# Substitutions in an antibody Fv against ribonuclease VapC

The starting design is an antibody Fv whose heavy chain (HC) lies across loops and helices of the bacterial ribonuclease VapC, with the light chain (LC) adding contacts alongside. The structures and binding effects described here are plausible, but they are computed rather than measured.

Target: MTLFLLDTNAVSDLLRRPAGPVAERVRLVGEDNICMSIVVSAELEYGAGKKADRTLERRIEEIRRRIPVMAFEQPADLHYGIIRARLEAKGRQIGANDLFIAAHALALGATLVTDNIREFSRVPDLPIENWLRH

Starting design: VH: QITLKESGPTLVKPTQTLTLTCTFSGFPIPLPFLDASWIRQPPGKALEWLASIDGWNEKYYNPSLKSRLTVTKDTSKNQVVLTMTNMDPVDTATYYCAREGWSGTNYWGQGTLVTVSS VL: DIQMTQSPSSLSTSVGDRVTITCRASQDIETPLAWYQQKPGKAPKLLIYDASFLYSGVASRFSGSGSGTDFTFTISSLQPEDVATYFCQQEYDFPWTFGQGTKLEIK

Modelled complex:
């Protein structure tokens, strides 16, 4: 079975469109095979706090209970260091949170679900799928 | 194959403590990160939610029963454990464990009937 | 606590008929409402979640609608295997609560 790690945009699509393209892919791959990083959970909490939207806060709380939130644990720290050093050596950087998410996907042996193909394709050996486009 | 299986005593005397276990099998995500619930159904009556434990190890209890309930995870055995103190004949019910996922309560164990009588 | 009131409590109808069951919440719960099928001696099976979304693998003759306080569950064309008790459940706020059920039988 393939484990899928959803990035912030993918989880946000589930929030906005429960019958949208990400939700359809969740049904196709099986909802038992999806999770998110604690970094994604943190980004969702920031977004809710920034908007001060009680309905959004409730939806985020619900989705965090419905989609497993994976802790950032060993060997994700090792992957983080390797990826960061390699990308800096090539003069190619990705966003700080995206780097944590990429390292987390590698540590879990998961396929990263993102629409930010250009940035994440720079990470060696990271399987990537885009569920927001066909 | 993904399954949930309840185990524990089927007969308990009034005032005794009930301990039920639910074994999680076949899930691709380890139990520490999964949400689980205990739900009971008295014969011929509605389902009653008892307790939940989430992927953050936070615990939620039905307020009417909170003083009697404890839910925990035993991750070394892939088990979720419910303890209910001071059992009474009115607590006679089928006890279910369940997994809480994207679609809500989508996996249920077979249930175990617990009879409380002298 | 949020009370869920189902109607009817029982229903007897014919194969091929349209079946409608209603569930009323004691307060506005938005859309976190599920419908379950339960056959005697068996665990409940999830049919509908978030008021209107069909759970994976569930037949398309089952549907749900509503929001707020009034919710409807529909079987578009009753089949013999649909004989069961049907429950609603709210997941809006703790404690999660269930309707008393609707026993569905075939004439």
């Amino acid at each position: 079975m393939t484990l899928f790690l959803l990035d912030t945009n993918a989880v946000s699509d589930l929030l906005r469109r429960p019958a949208g393209p990400v939700a359809e892919r969740v049904r196709l791959v099986g909802e038992d095979n999806i999770c998110m990083s604690i970094v994604v959970s943190a980004e969702l909490e920031y977004g809710a706090g920034k908007k001060a939207d009680r309905t959004l806060e409730r939806r985020i709380e619900e989705i965090r209970r419905r989609i497993p939130v994976m802790a950032f644990e060993q060997p994700a720290d090792l992957h983080y260091g390797i990826i960061r050093a390699r990308l800096e050596a090539k003069g190619r950087q990705i966003g700080a949170n995206d780097l944590f998410i990429a390292a987390h996907a590698l540590a879990l042996g998961a396929t990263l679900v993102t629409d930010n193909i250009r940035e994440f394709s720079r990470v060696p050996d990271l399987p990537i799928e885009n569920w927001l486009r066909h | 194959q993904i399954t949930l299986k309840e185990s524990g005593p089927t007969l308990v005397k009034p005032t005794q403590t009930l301990t039920l276990t639910c074994t999680f099998s076949g899930f691709p995500i380890p139990l520490p990160f999964l949400d689980a619930s205990w739900i009971r159904q008295p014969p011929g009556k509605a389902l009653e939610w008892l307790a939940s434990i989430d992927g953050w190890n936070e615990k939620y209890y039905n307020p009417s029963l909170k003083s009697r309930l404890t839910v925990t995870k035993d991750t070394s055995k892939n088990q979720v454990v419910l303890t209910m103190t001071n059992m009474d004949p009115v607590d006679t019910a089928t006890y279910y464990c369940a997994r809480e996922g994207w679609s809500g309560t989508n996996y249920w164990g077979q249930g175990t009937l617990v009879t409380v009588s002298s | 606590d949020i009370q869920m009131t189902q109607s009817p409590s029982s229903l007897s109808t014919s194969v091929g008929d349209r079946v409608t069951i209603t569930c009323r919440a004691s307060q506005d719960i938005e859309t976190p409402l599920a419908w379950y099928q339960q056959k005697p001696g068996k665990a409940p099976k999830l049919l509908i979640y978030d008021a209107s979304f069909l759970y994976s693998g569930v037949a398309s003759r089952f549907s749900g609608s509503g929001s707020g306080t009034d919710f409807t569950f529909t079987i578009s064309s009753l089949q013999p295997e649909d004989v069961a008790t049907y429950f609603c459940q709210q997941e809006y706020d703790f404690p999660w609560t269930f309707g008393q059920g609707t026993k569905l039988e075939i004439k």

Numbering is sequential along each chain, not by an antibody scheme. HC W102 in CDR-H3 nestles against target L14, I63 and I67, while nearby HC S103, N106 and Y107 hydrogen-bond to the acidic target pair E31 and D32. HC F33 and W56 cover the target loop from V69 to A71, and LC E91 pairs with target R66. Each trial modifies the parent, the best design so far.

## Trial 1: HC F27K

What happens when lysine replaces this CDR-H1 phenylalanine?

Result: Predicted affinity falls sharply, and the parent stays. HC F27 only grazes target D32, and the variant cannot be placed reliably on the target. So slight a contact does not explain the loss; the ring may instead support the shape of its own loop.

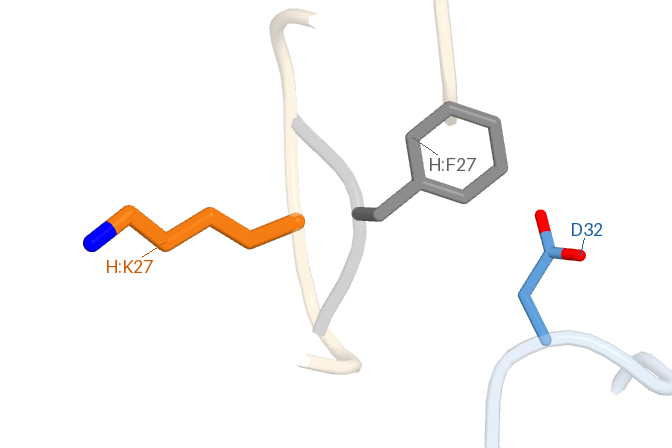
HC F27K near target D32, with the old side chain in gray, the new one in orange and the target in blue. Dashes in these pictures mark polar contacts in a single prediction; the discussion ignores those that don't recur across predictions.

## Trial 2: LC P32R

How does arginine compare with proline in CDR-L1?

Result: Predicted affinity rises, making this variant the parent. Proline merely brushes target E62, whereas arginine forms a salt bridge with that helix residue. The pairing apparently outweighs the cost of bringing a positive charge near target R59 and R66.

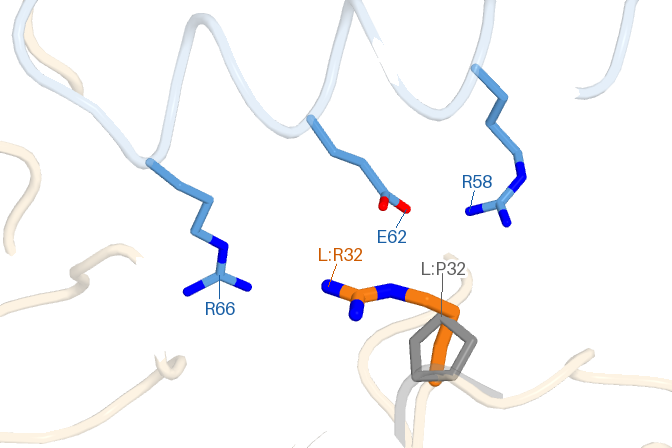
LC P32R with target R58, E62 and R66.

## Trial 3: HC R99W

What does tryptophan do at the base of CDR-H3?

Result: There is a large fall in predicted affinity, so arginine is retained. HC R99 has only glancing contact with target D32 and P68, and the variant yields no trustworthy binding arrangement. The bulky ring may disturb the loop that presents HC W102.

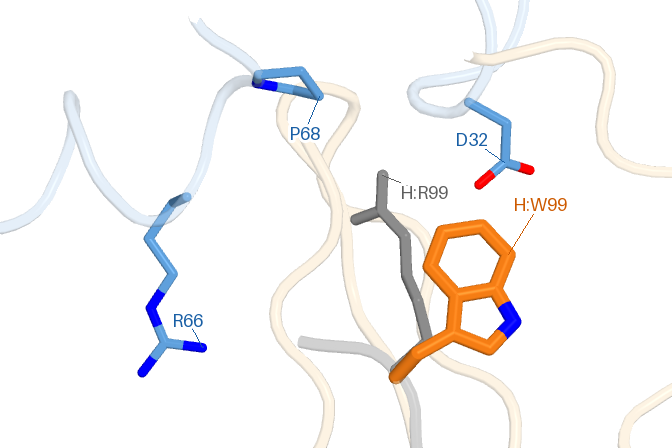
HC R99W laid onto the parent's pose, with target D32, R66 and P68.

## Trial 4: LC L54I

Does exchanging leucine for its isomer in CDR-L2 matter?

Result: Predicted affinity holds about level, and the parent stands. Neither side chain keeps contact with the target, so moving the branch point probably leaves the interface alone.

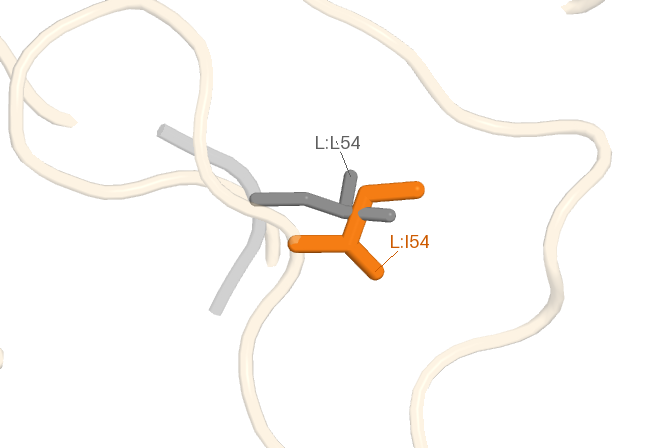
LC L54I, with no target residue close enough to draw.

## Trial 5: HC F33Y + HC G55Q

What follows from adding a hydroxyl in CDR-H1 and a glutamine side chain in CDR-H2?

Result: Predicted affinity rises, and both substitutions are carried forward. HC Y33 keeps phenylalanine's contacts with target M70 and A71, reaches V69, and hydrogen-bonds to E73 and the A71 backbone.

Where glycine has no lasting contact, HC Q55 rests against target P68 and V69 and hydrogen-bonds to the backbone of R64, I67 and V69. An amide suits exposed backbone because it both donates and accepts hydrogen bonds. HC W56 also gains a bond to the target R64 backbone. Because the substitutions arrive together, neither can take sole credit.

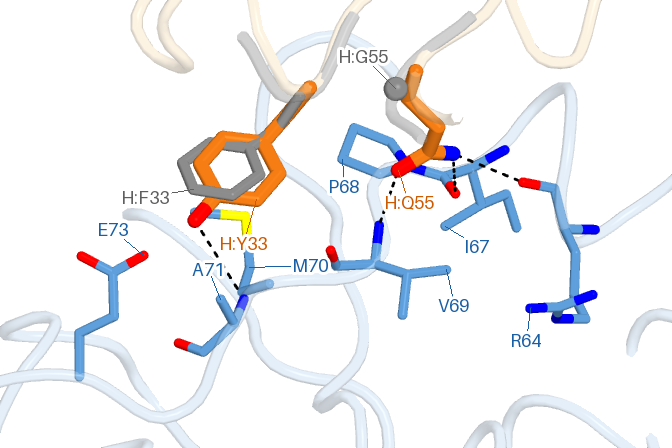
HC F33Y + HC G55Q with target R64, I67 through A71, and E73.

## Trial 6: HC P32K

How does the design respond to lysine in place of this CDR-H1 proline?

Result: Predicted affinity hardly moves, and proline stays. Lysine makes a salt bridge to target E73 from a previously unengaged position, and LC D50 gains one to target R66. Meanwhile, hydrogen bonds from HC W56 to target R64 and from LC Y92 to target R58 disappear, so gains and losses may cancel.

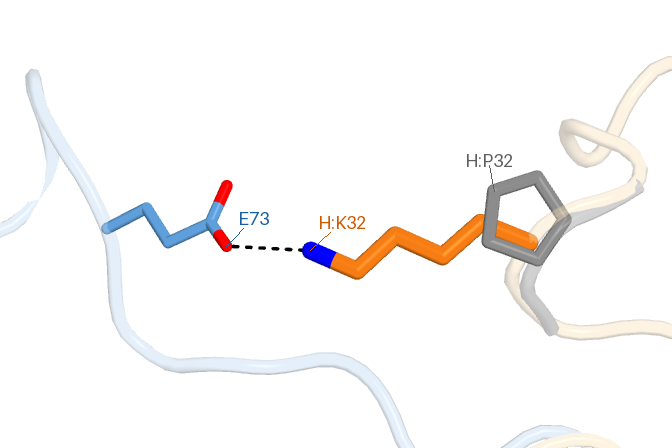
HC P32K with target E73.

## Trial 7: HC R99D + LC F53M

What comes of reversing a CDR-H3 charge while putting methionine in CDR-L2?

Result: Predicted affinity falls steeply, and neither substitution is kept. HC R99 lightly touches target E31, D32 and P68; aspartate instead sets a negative charge close to D32. LC M53 preserves phenylalanine's contacts with target P18 and A19. Among other shifts, HC Y33 loses packing against target A71, and HC W102 trades target I63 for V26. Together with trial 3, this suggests that losing HC R99 is the main cost, although the methionine is not tested alone.

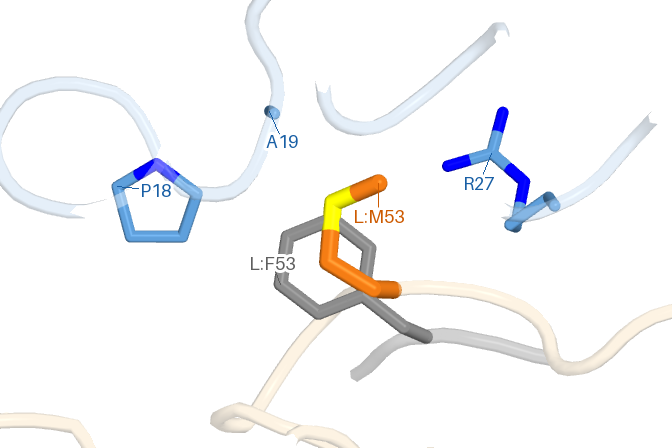
LC F53M with target P18, A19 and R27.

## Trial 8: HC W56E

How does glutamate fare in place of the CDR-H2 tryptophan?

Result: Predicted affinity falls a long way, leaving the parent in place. Tryptophan lies against target I38, R64 and V69 and hydrogen-bonds to the R64 backbone. Glutamate exchanges all this for a salt bridge to target R64, which seems poor compensation for uncovering a nonpolar patch.

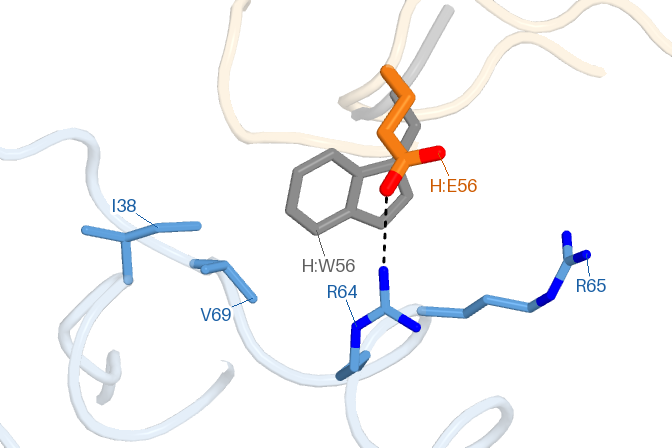
HC W56E with target I38, R64, R65 and V69.

## Trial 9: LC Y55R

What is the effect of arginine at this CDR-L2 position?

Result: Predicted affinity is essentially unchanged, so tyrosine remains. Tyrosine skims target E31, and arginine makes no persistent contact. An opposite charge nearby does not guarantee a salt bridge.

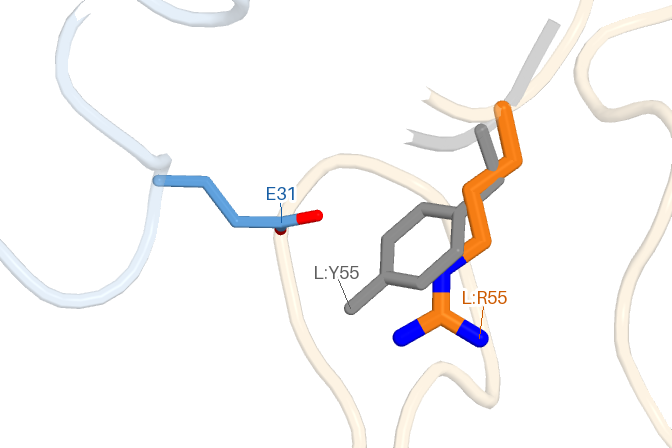
LC Y55R with target E31.

## Trial 10: LC F53Y

What if this CDR-L2 ring gains a hydroxyl?

Result: Little changes in predicted affinity, and the parent is kept. Both rings sit against target P18 and A19, and the hydroxyl finds no hydrogen-bond partner on the target.

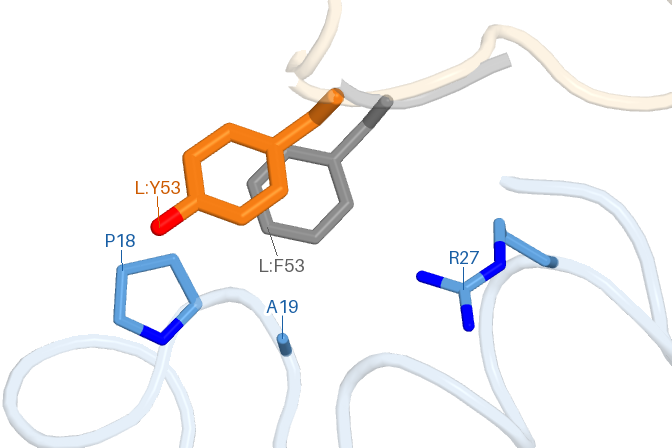
LC F53Y with target P18, A19 and R27.

## Trial 11: HC Y33L

How does leucine compare with tyrosine in CDR-H1?

Result: Predicted affinity falls, so tyrosine stays. Leucine retains contact with target M70 but gives up packing against V69 and A71, along with the hydrogen bonds to A71 and E73. New contacts from HC P28 to target M1 and from HC Q55 to the target R65 backbone apparently do not compensate. Tyrosine's ring and hydroxyl may both matter.

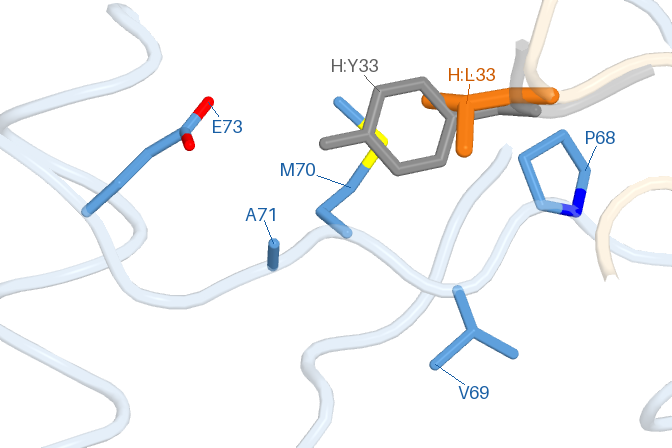
HC Y33L with target P68 through A71, and E73.

## Trial 12: HC D35S

What happens when serine replaces this CDR-H1 aspartate?

Result: Predicted affinity rises, and the variant becomes the parent. Despite its complementary charge, aspartate makes only marginal contact with target R65 and R66. Serine hydrogen-bonds to the target R65 backbone. The gain may reflect that bond or the removal of a poorly paired charge, which is costly to shield from water.

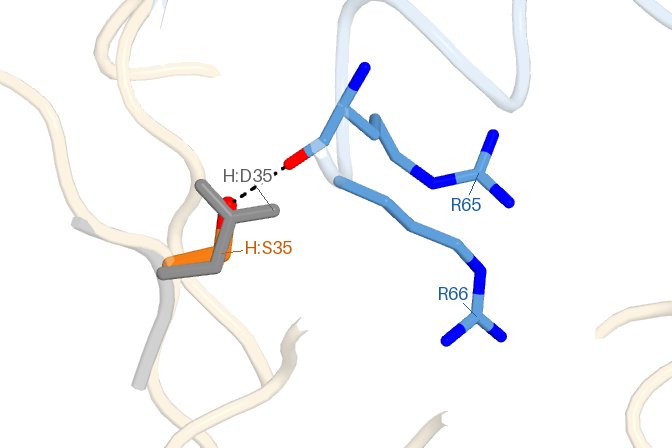
HC D35S with target R65 and R66.

## Trial 13: HC W102Y + LC D50Y

What do tyrosines in CDR-H3 and CDR-L2 do together?

Result: Predicted affinity stays about the same, and neither is adopted. HC Y102 keeps tryptophan's contacts with target L14, E31 and I67, swaps I63 for V26, and adds a backbone-to-backbone hydrogen bond with R66. LC D50 grazes target P18, while LC Y50 also brushes E62 and R66. LC R32 no longer sits close to target R66. The nonpolar patch seems to accept either ring, though the substitutions could offset each other.

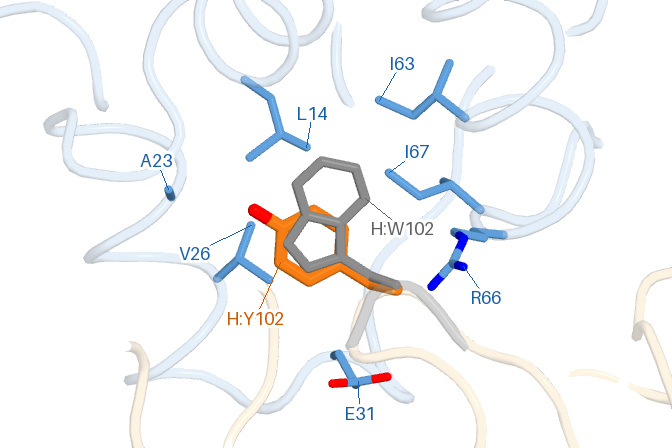
HC W102Y with target L14, V26, E31, I63, R66 and I67.

## Trial 14: HC S35L + LC Y49F

What about leucine in CDR-H1, combined with removing a framework hydroxyl?

Result: Predicted affinity is roughly steady, and the parent remains. Leucine replaces serine's hydrogen bond with packing against target R65, and LC F49 loses tyrosine's faint contact with target R27. HC R99 gains a salt bridge to target E31 as HC W102 loses packing there. Serine's bond therefore looks replaceable, suggesting that removing aspartate is what matters in trial 12, though leucine is not tested alone.

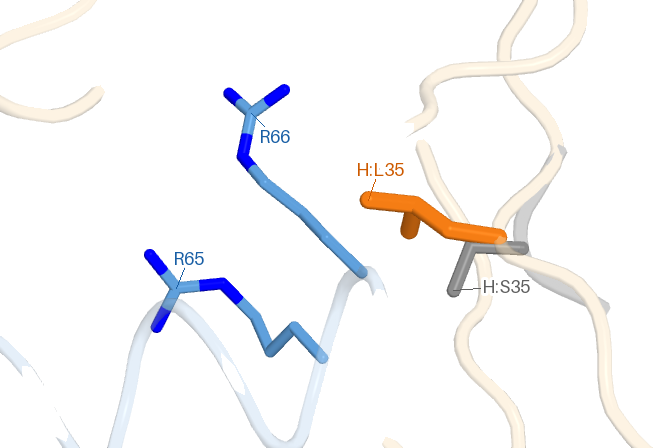
HC S35L with target R65 and R66.

## LC P32R + HC F33Y + HC G55Q + HC D35S

The variant from trial 12 is the overall best, with predicted affinity far above that of the starting design and a confidently modelled interface.

Final design: VH: QITLKESGPTLVKPTQTLTLTCTFSGFPIPLPYLSASWIRQPPGKALEWLASIDQWNEKYYNPSLKSRLTVTKDTSKNQVVLTMTNMDPVDTATYYCAREGWSGTNYWGQGTLVTVSS VL: DIQMTQSPSSLSTSVGDRVTITCRASQDIETRLAWYQQKPGKAPKLLIYDASFLYSGVASRFSGSGSGTDFTFTISSLQPEDVATYFCQQEYDFPWTFGQGTKLEIK

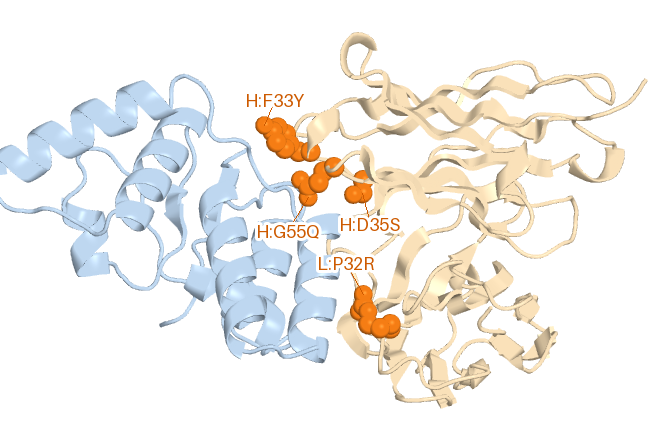
The whole final complex, with the target in pale blue, the binder in pale orange and side chains that differ from the start as orange spheres.

## What this target wants from a binder

The predictions favor aromatic side chains on the target's nonpolar patches: HC W56 against I38 and V69, HC Y33 along V69 to A71, and tryptophan or possibly tyrosine at HC 102 against L14 and I67. Phenylalanine and tyrosine serve similarly at LC 53.

Along the target backbone from R64 to V69, the favored design uses neutral residues, with glutamine at HC 55 and serine at HC 35, where leucine may also do. Arginine is favored at LC 32, opposite target E62, and at HC 99 despite its sparse contacts.

The predictions argue against lysine at HC 27, glutamate at HC 56, leucine at HC 33, aspartate at HC 35, and tryptophan or probably aspartate at HC 99. They give no advantage to a new salt bridge that comes at the expense of established packing or hydrogen bonds.